# Editing a minibinder against a bacterial NAD(P)H dehydrogenase (quinone)

The starting design is a 65-residue minibinder that lays a strand and a helix against its target, a bacterial NAD(P)H dehydrogenase (quinone). All structures and binding outcomes here are computed predictions, with no measurements behind them.

Target sequence: MFHGKTAMVVVTTGTSEDTYAPDGIDGDILSVLWPIHNGLLRYTGFDVLHPYMAYMPARLEVEGRAAQLAGYKARLQNLSETPRLFFHPAADYGPDERLKPGVQARSGVQRNV

Starting design: NYLFLHIALFSEGEKGEDGDVDLNLIEDEGESEEEKENKKFAKEMAKLAKKSPLKVDFIFFEIYQ

Predicted starting complex, target first:
Amino acid sequence: MFHGKTAMVVVTTGTSEDTYAPDGIDGDILSVLWPIHNGLLRYTGFDVLHPYMAYMPARLEVEGRAAQLAGYKARLQNLSETPRLFFHPAADYGPDERLKPGVQARSGVQRNV
Amino acid sequence: NYLFLHIALFSEGEKGEDGDVDLNLIEDEGESEEEKENKKFAKEMAKLAKKSPLKVDFIFFEIYQ
């Protein structure tokens, strides 16, 4: 029970942002993170911030890594204004625990297939 | 008041070199130089969070794909 608490996933990757695009070989990054964002953090009651992404720091020049660290420091100083992730409220789900007819799955991780 | 989860994502096929003699005994696969540098960078990020005036609980994960 973590109601009133806030969580943020912070990610470092071995490959570029392009490999985590929706058509990338590693798959869309928000889909990759869905079990954690939804299954762990939302499920236990956290408000979930948009993740901080540091793509492929080991493949950057030292200046690129320094820029990623400066960006992270700036994120830490601005958490109160960082957007939250959207999760469908319980009222959007029917008795079968699926989205009700006419409710469109929101981007990232909720898909009607 | 905050929970931060650091996740390091490693691509399939990234393999480390074996270490020195001490590391040859039981290890499954050695870490690549890129994985070692990624972990170093993640530790620098963790230091920034700990030095912040924020009250942050911090958990680190490695995920291999």

The binder's first strand pairs with the target's backbone from Thr6 to Gly14, using Leu3, Leu5, Ile7 and Leu9. Alongside it, the binder's helix rests Phe41, Met45 and Leu48 on a largely hydrophobic surface that includes target Pro57, Leu69 and Tyr72. Binder Glu34 and Glu37 form salt bridges with target Arg59 and Arg65, respectively.

Each trial edits the parent sequence, meaning the best design so far, and is compared with it.

## Trial 1: p.Ser11Gln

Predicted binding by the p.Ser11Gln variant resembles that of the parent sequence. Binder Ser11, at the end of the first strand, only grazes target Thr15 and Asp26. Glutamine has a longer polar side chain but engages them no better, and the edit is not kept.

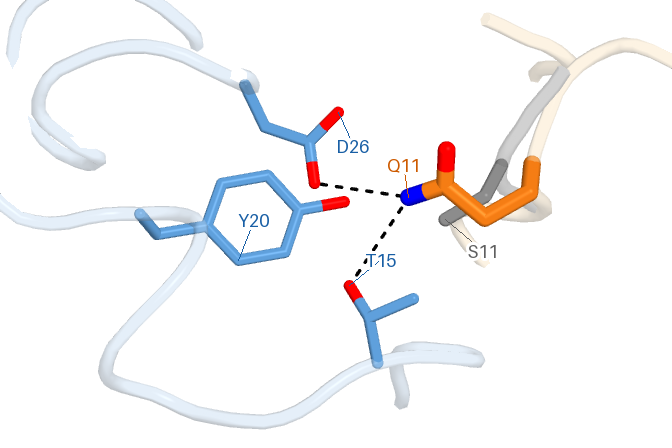
Close-up of p.Ser11Gln with target Thr15, Tyr20 and Asp26, showing the old side chain in gray, the new one in orange and target residues in blue. These views use one predicted model apiece and draw its polar contacts as dashes; only those that persist from model to model count as bonds in the text.

## Trial 2: p.Phe4Leu

With p.Phe4Leu present, the binder's grip is expected to hold. In the first strand, Phe4 packs against target Met8, Leu76 and Leu79. The smaller leucine makes no steady contact, and binder Leu5 loses target Leu41. The ring's packing thus seems dispensable, at least with another hydrophobic residue in its place. The parent sequence stays.

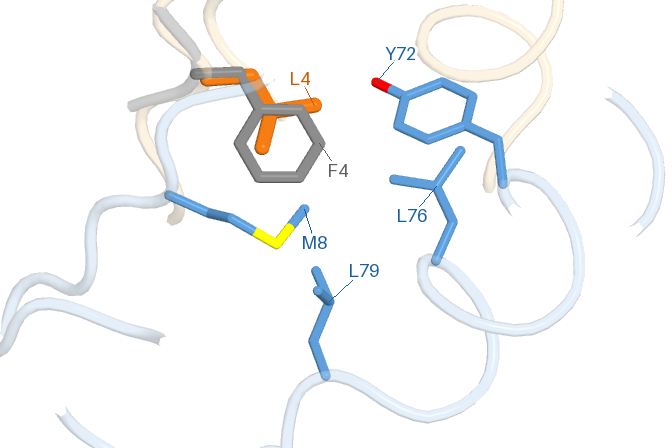
The p.Phe4Leu site with target Met8, Tyr72, Leu76 and Leu79.

## Trial 3: p.Ile7Phe

The p.Ile7Phe variant is predicted to bind less strongly. Binder Ile7 packs on target Val9 and Ile36 while its backbone pairs with Val10 and Thr12. Phenylalanine merely brushes target Leu40, and the binder shifts, losing its contacts with target Thr6. A ring may be too bulky for a site that suits a compact, strand-favoring isoleucine. The edit is dropped.

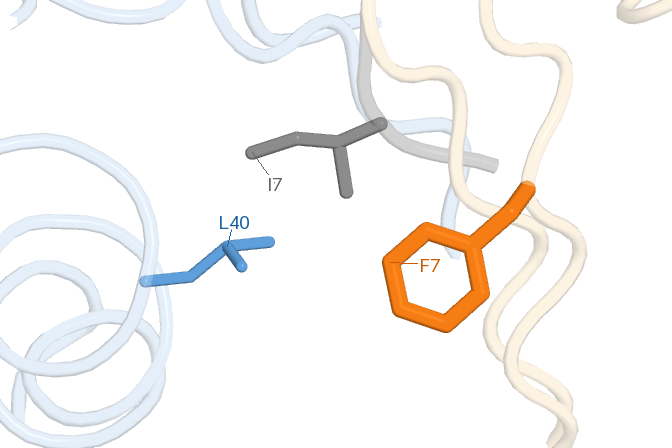
The p.Ile7Phe site with target Leu40, the old binder superposed on the new pose.

## Trial 4: p.Leu9Lys

In the model, p.Leu9Lys behaves as a compromised binder. Binder Leu9 sits against target Val11, Thr13 and Tyr20, with backbone hydrogen bonds to Thr12 and Gly14. Lysine keeps none of this, plausibly because the patch needs a hydrophobic partner. The binder moves, bringing its Val56 onto target Thr6 and Ala7, and the edit is set aside.

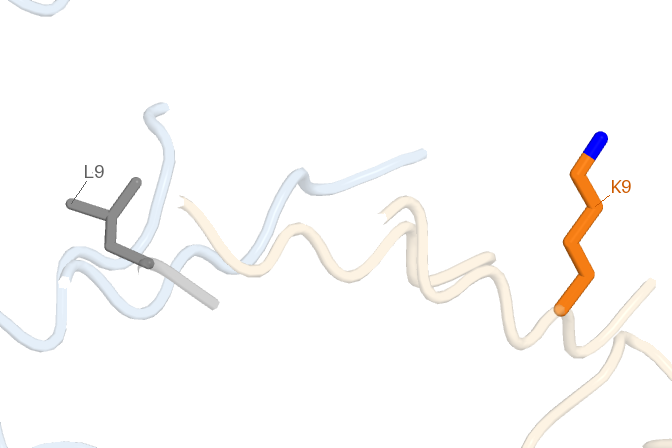
The p.Leu9Lys site, with the old binder overlaid on the new pose and no target residue near enough to draw.

## Trial 5: p.Phe4Arg

The prediction for p.Phe4Arg is reduced affinity. Binder residue 4 leaves target Met8, Leu76 and Leu79 and instead pairs its backbone with Thr12, as the strand relocates and binder Asn1 reaches target Thr15. Since leucine is tolerated here, the likely trouble is placing a charge against a hydrophobic patch. Phe4 stays.

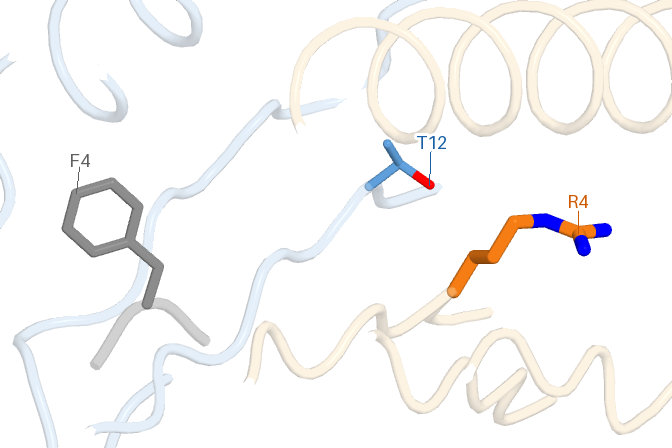
The p.Phe4Arg site with target Thr12, the old binder superposed on the new pose.

## Trial 6: p.Gln65Tyr

Computed binding by the p.Gln65Tyr variant trails that of the parent sequence. Gln65 ends the binder's second strand, in only glancing contact with target Tyr20, Asp26 and Val32. Tyrosine packs on Asp26 and hydrogen-bonds to its backbone, while binder Phe41 gains target Ala54. These added contacts do not explain the decline. The edit is discarded.

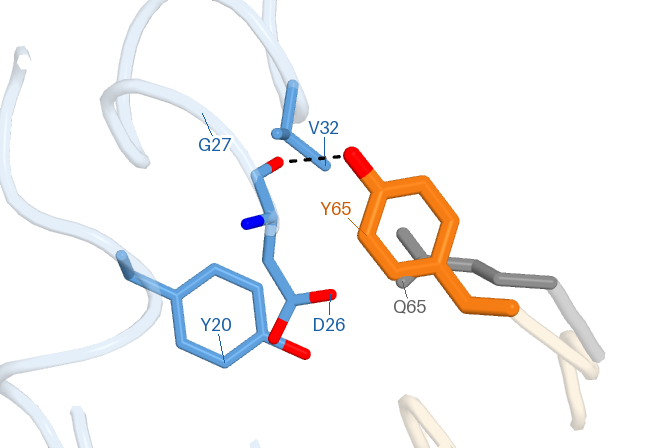
Close-up of p.Gln65Tyr with target Tyr20, Asp26, Gly27 and Val32.

## Trial 7: p.Leu9Gly

Once p.Leu9Gly is present, the binder's hold is predicted to loosen. Glycine gives up the packing on target Val11, Thr13 and Tyr20, along with the backbone pairing. The binder shifts, and its Val56 and Asp57 now meet target Thr6. Glycine's flexibility may contribute, but what it shares with lysine is the loss of leucine's branched hydrophobic surface. Leu9 stays.

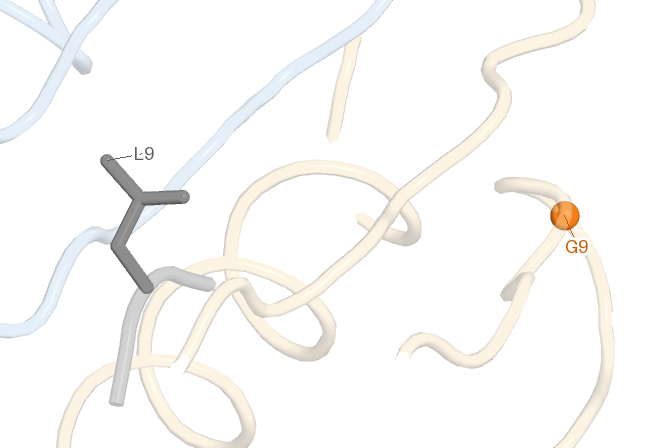
The p.Leu9Gly site, with the old binder laid over the new pose and no target residue within drawing range.

## Trial 8: p.Phe4Thr

The p.Phe4Thr variant is expected to bind more weakly. As with arginine, binder residue 4 trades target Met8, Leu76 and Leu79 for a backbone bond to Thr12, and binder Tyr2 pairs with target Gly14. Threonine generally suits strands, so the results at this position point to a need for hydrophobicity in the starting pose. The edit is not kept.

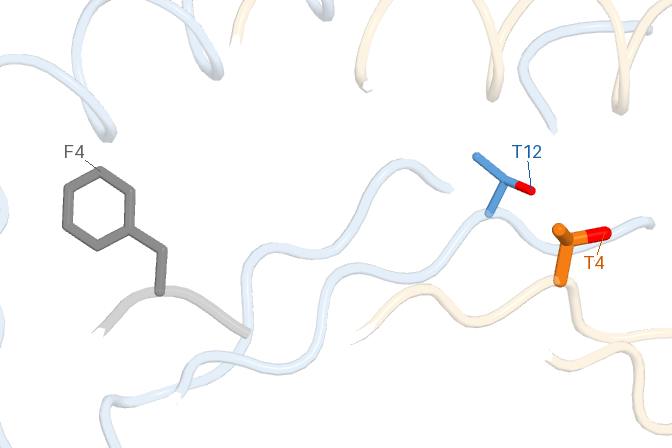
The p.Phe4Thr site with target Thr12, the old binder overlaid on the new pose.

## Trial 9: p.Leu3Ser

Variant p.Leu3Ser is modelled as a poorer binder. Binder Leu3 packs on target Phe46 and pairs with the backbone of Thr6 and Met8. Serine has no steady contact, and in the shifted pose binder Tyr2 and Phe4 lose packing too. A small polar residue seems unable to secure this end of the strand, and Leu3 stays.

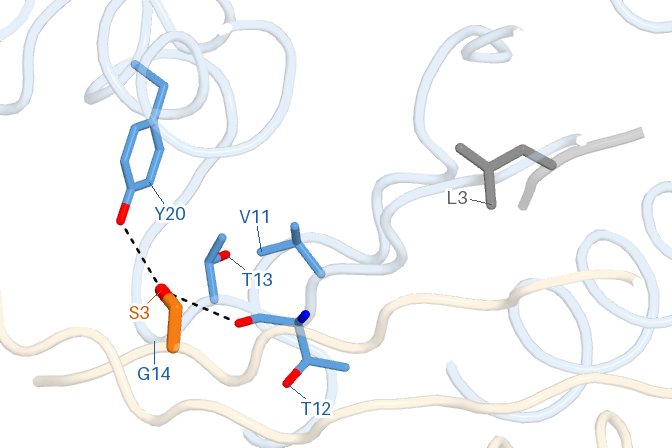
The p.Leu3Ser site with target Val11, Thr12, Thr13, Gly14 and Tyr20, the old binder superposed on the new pose.

## Trial 10: p.Asn1Phe

The computed effect of p.Asn1Phe is to lower affinity. The binder's terminal Asn1 lies only loosely against target Lys5 and Thr6, and phenylalanine finds no stable partner. The pose changes, taking binder Phe4 off target Leu76 and Leu79. Why so peripheral a residue moves the binder is unclear from the contacts. The edit is dropped.

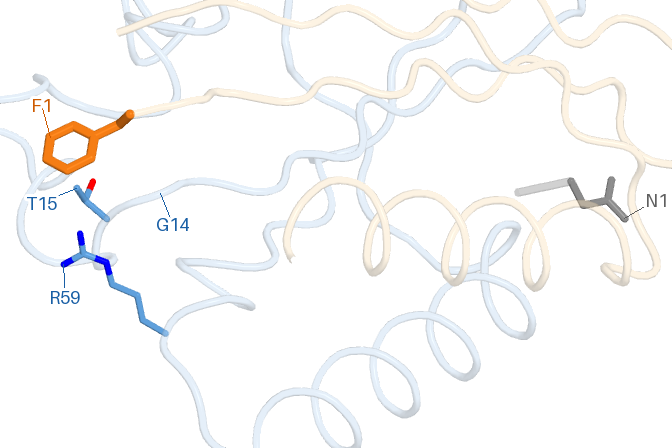
The p.Asn1Phe site with target Gly14, Thr15 and Arg59, the old binder laid over the new pose.

## Trial 11: p.Leu3Tyr

Predicted binding by the p.Leu3Tyr variant falls short of the parent sequence's. Tyrosine preserves leucine's backbone pairing and its contact with target Phe46, and adds target Lys5 and Ala7. However, binder Leu5 loses target Leu41, and binder Met45 loses target Tyr52. With serine also disfavored, this site seems to prefer a medium-sized hydrophobic residue, and Leu3 remains.

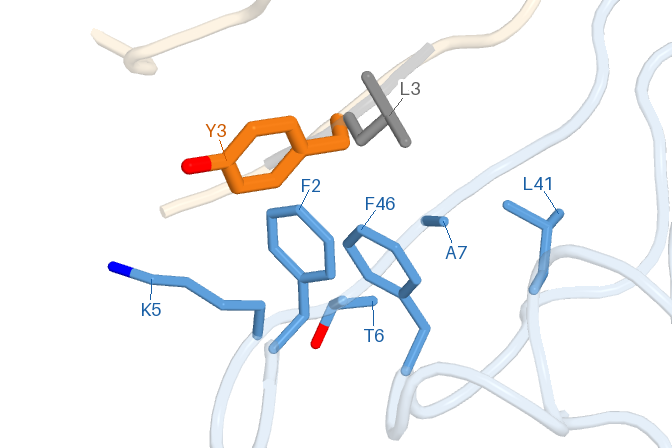
Close-up of p.Leu3Tyr with target Phe2, Lys5, Thr6, Ala7, Leu41 and Phe46.

## Trial 12: p.Phe41Tyr

With p.Phe41Tyr in place, the binder's hold is expected to weaken. On the binder's helix, Phe41 nestles among target Thr12, Pro57, Arg65, Gln68 and Leu69. The tyrosine variant cannot be placed reliably, so its contacts are unknown. The added hydroxyl may lack room or a hydrogen-bond partner, though that is conjecture. Phe41 stays.

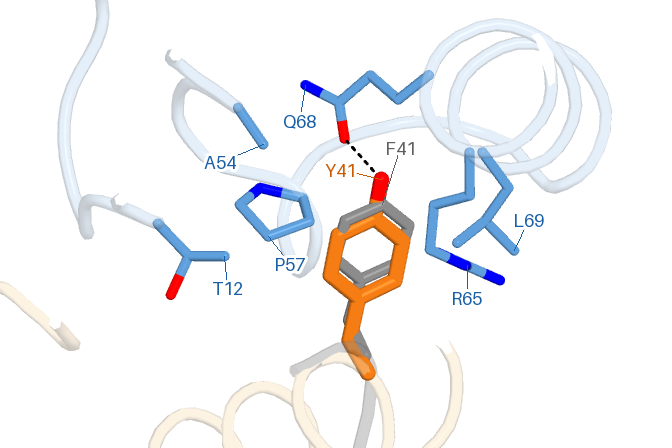
Close-up of p.Phe41Tyr with target Thr12, Ala54, Pro57, Arg65, Gln68 and Leu69.

## Trial 13: p.His6Phe

The p.His6Phe variant is predicted to bind far more strongly. Binder His6, in the middle of the first strand, packs on target Val10. Phenylalanine keeps that contact and adds backbone pairing with Val10, and its nonpolar ring plausibly suits the valine better than an imidazole does.

The pose also changes. Binder Tyr2 and Leu3 leave target Thr6, and binder Asn1 hydrogen-bonds to target Thr15 and Tyr20, at the opposite end of the site. The strand appears to have reversed direction. Similar moves accompany the weaker predictions in trials 5 and 8, so relocation alone is unlikely to explain the gain. This variant becomes the parent sequence.

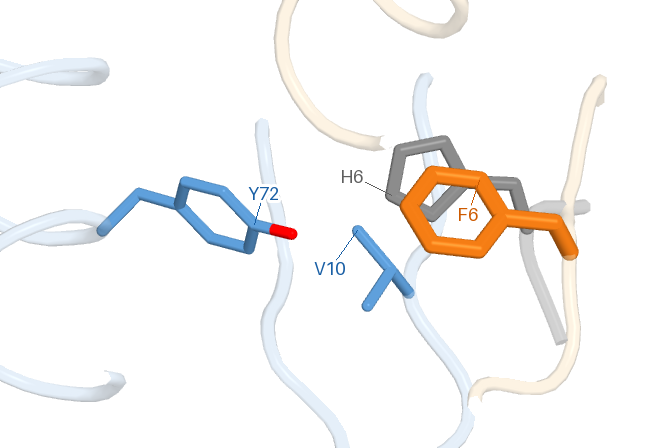
Close-up of p.His6Phe with target Val10 and Tyr72.

## Trial 14: p.Phe6Trp

In the model, p.Phe6Trp behaves as a severely compromised binder. Tryptophan retains both the packing and the backbone bond with target Val10, but binder Asn1 loses its hydrogen bond to target Tyr20, and binder Leu54 loses target Phe2. The larger ring may strain the fit, although these modest changes hardly account for so large a drop. Phe6 stays.

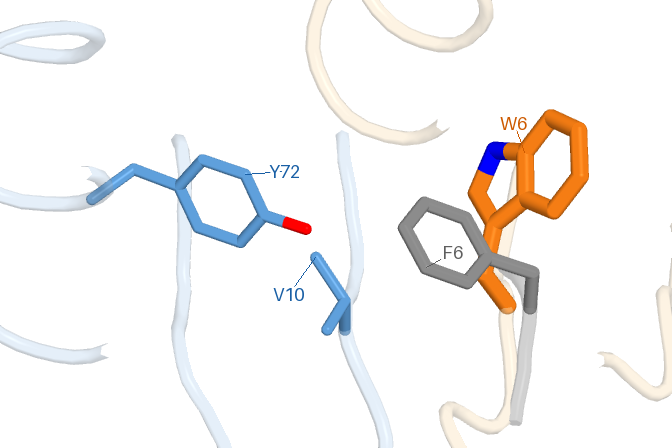
Close-up of p.Phe6Trp with target Val10 and Tyr72.

## Trial 15: p.Asn38Ser

The prediction for p.Asn38Ser is essentially unchanged affinity. On the binder's helix, Asn38 hydrogen-bonds to target Thr12 and the Thr13 backbone, and packs on Thr12 and Pro57. Serine keeps only the Thr12 hydrogen bond, while binder Glu34 and Phe41 pick up target Ala58 and Thr12, respectively. A small polar residue appears sufficient, but the edit is not carried forward.

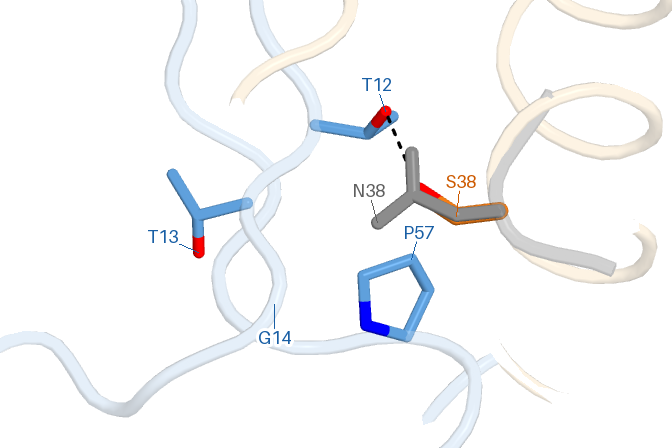
Close-up of p.Asn38Ser with target Thr12, Thr13, Gly14 and Pro57.

## Trial 16: p.Phe41Leu

Computed binding by the p.Phe41Leu variant is close to that of the parent sequence. Leucine keeps target Pro57 and Leu69 but gives up Ala54, Arg65 and Gln68. Binder Met45 also loses some packing, while binder Glu37 gains a salt bridge to target Arg65, which may compensate. Together with tyrosine's result on the earlier parent sequence, this suggests that being nonpolar matters more here than being aromatic. Phe41 is retained.

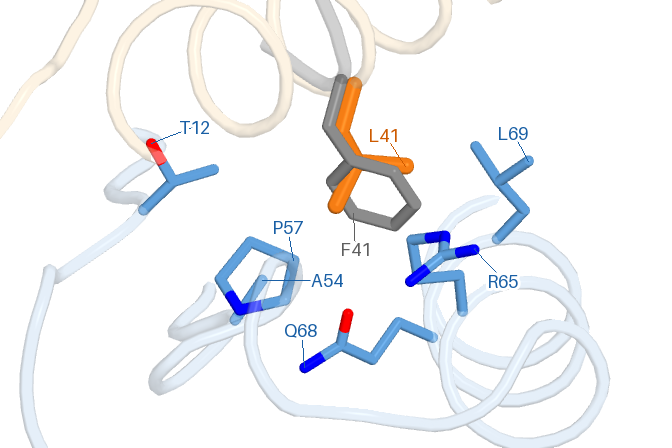
Close-up of p.Phe41Leu with target Thr12, Ala54, Pro57, Arg65, Gln68 and Leu69.

## Trial 17: p.Ala42Leu

With p.Ala42Leu present, the binder's hold is predicted to tighten. Ala42, on the binder's helix, scarcely reaches target Thr12. Leucine packs against both Val10 and Thr12, apparently filling spare room between the helix and the target's strand with a side chain well suited to helices. The variant becomes the parent sequence.

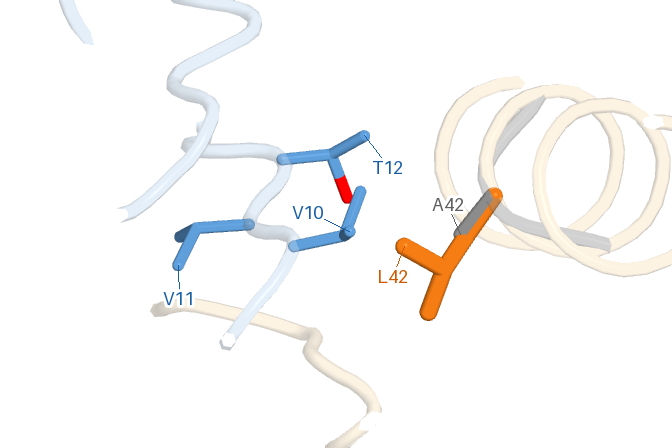
Close-up of p.Ala42Leu with target Val10, Val11 and Thr12.

## Trial 18: p.Asn38Ser

The p.Asn38Ser variant, now made alongside Leu42, is expected to bind about as strongly as the parent sequence. Serine again keeps the hydrogen bond to target Thr12 and loses Thr13 and Pro57. Binder Phe4 loses a hydrogen bond to target Thr12, while binder Glu37 gains a salt bridge to target Arg65. The exchange seems even, and Asn38 stays.

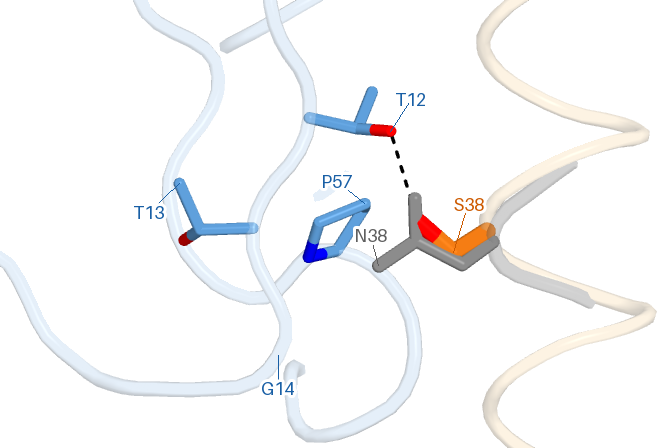
Close-up of p.Asn38Ser in the Leu42 design, with target Thr12, Thr13, Gly14 and Pro57.

## What this target wants from a binder

The best design carries p.His6Phe and p.Ala42Leu. It is predicted to bind far better than the starting design, and its interface is modelled with confidence.

Final design: NYLFLFIALFSEGEKGEDGDVDLNLIEDEGESEEEKENKKFLKEMAKLAKKSPLKVDFIFFEIYQ

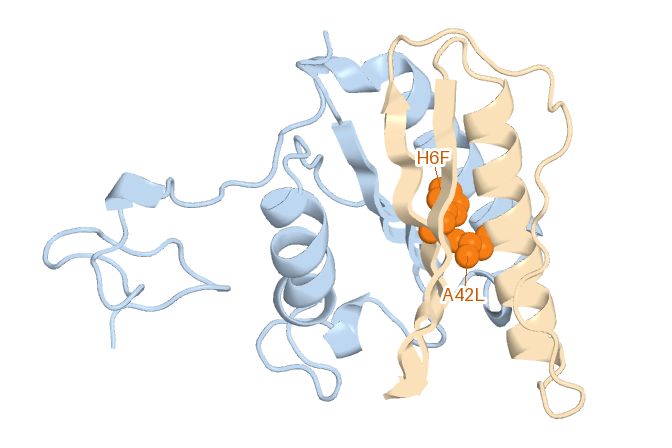
The whole final complex, with the target in pale blue, the binder in pale orange and the side chains that differ from the start as orange spheres.

The predictions favor a binder strand that pairs along the target's backbone from Thr6 to Gly14. In the final design, binder Tyr2, Phe4, Phe6, Ala8 and Phe10 make that pairing, running antiparallel to the target. Between them, Leu3, Leu5, Ile7 and Leu9 cover target Val9, Val11, Ile36, Leu41 and Phe46, while the polar Asn1 hydrogen-bonds to target Thr15, Tyr20 and Asp26.

Both predicted gains put hydrophobic side chains on target Val10: phenylalanine at binder position 6 and leucine at 42. On the helix, position 41 accepts phenylalanine or leucine against target Pro57 and Leu69, and position 38 accepts asparagine or serine to hydrogen-bond with target Thr12. Binder Met45 and Leu48 on target Tyr72, and Glu34 on target Arg59, also contribute contacts, though none of them is edited here.

Above all, the predictions disfavor tryptophan at binder position 6. In the starting pose, they also disfavor polar or charged residues in place of Leu3, Phe4 or Leu9, glycine at 9, phenylalanine at 1 or 7, and tyrosine at 3, 41 or 65. Those preferences may not all survive the strand's change of direction. Overall, the predictions favor hydrophobic side chains sized to the space available, and extra contacts alone do not guarantee a gain.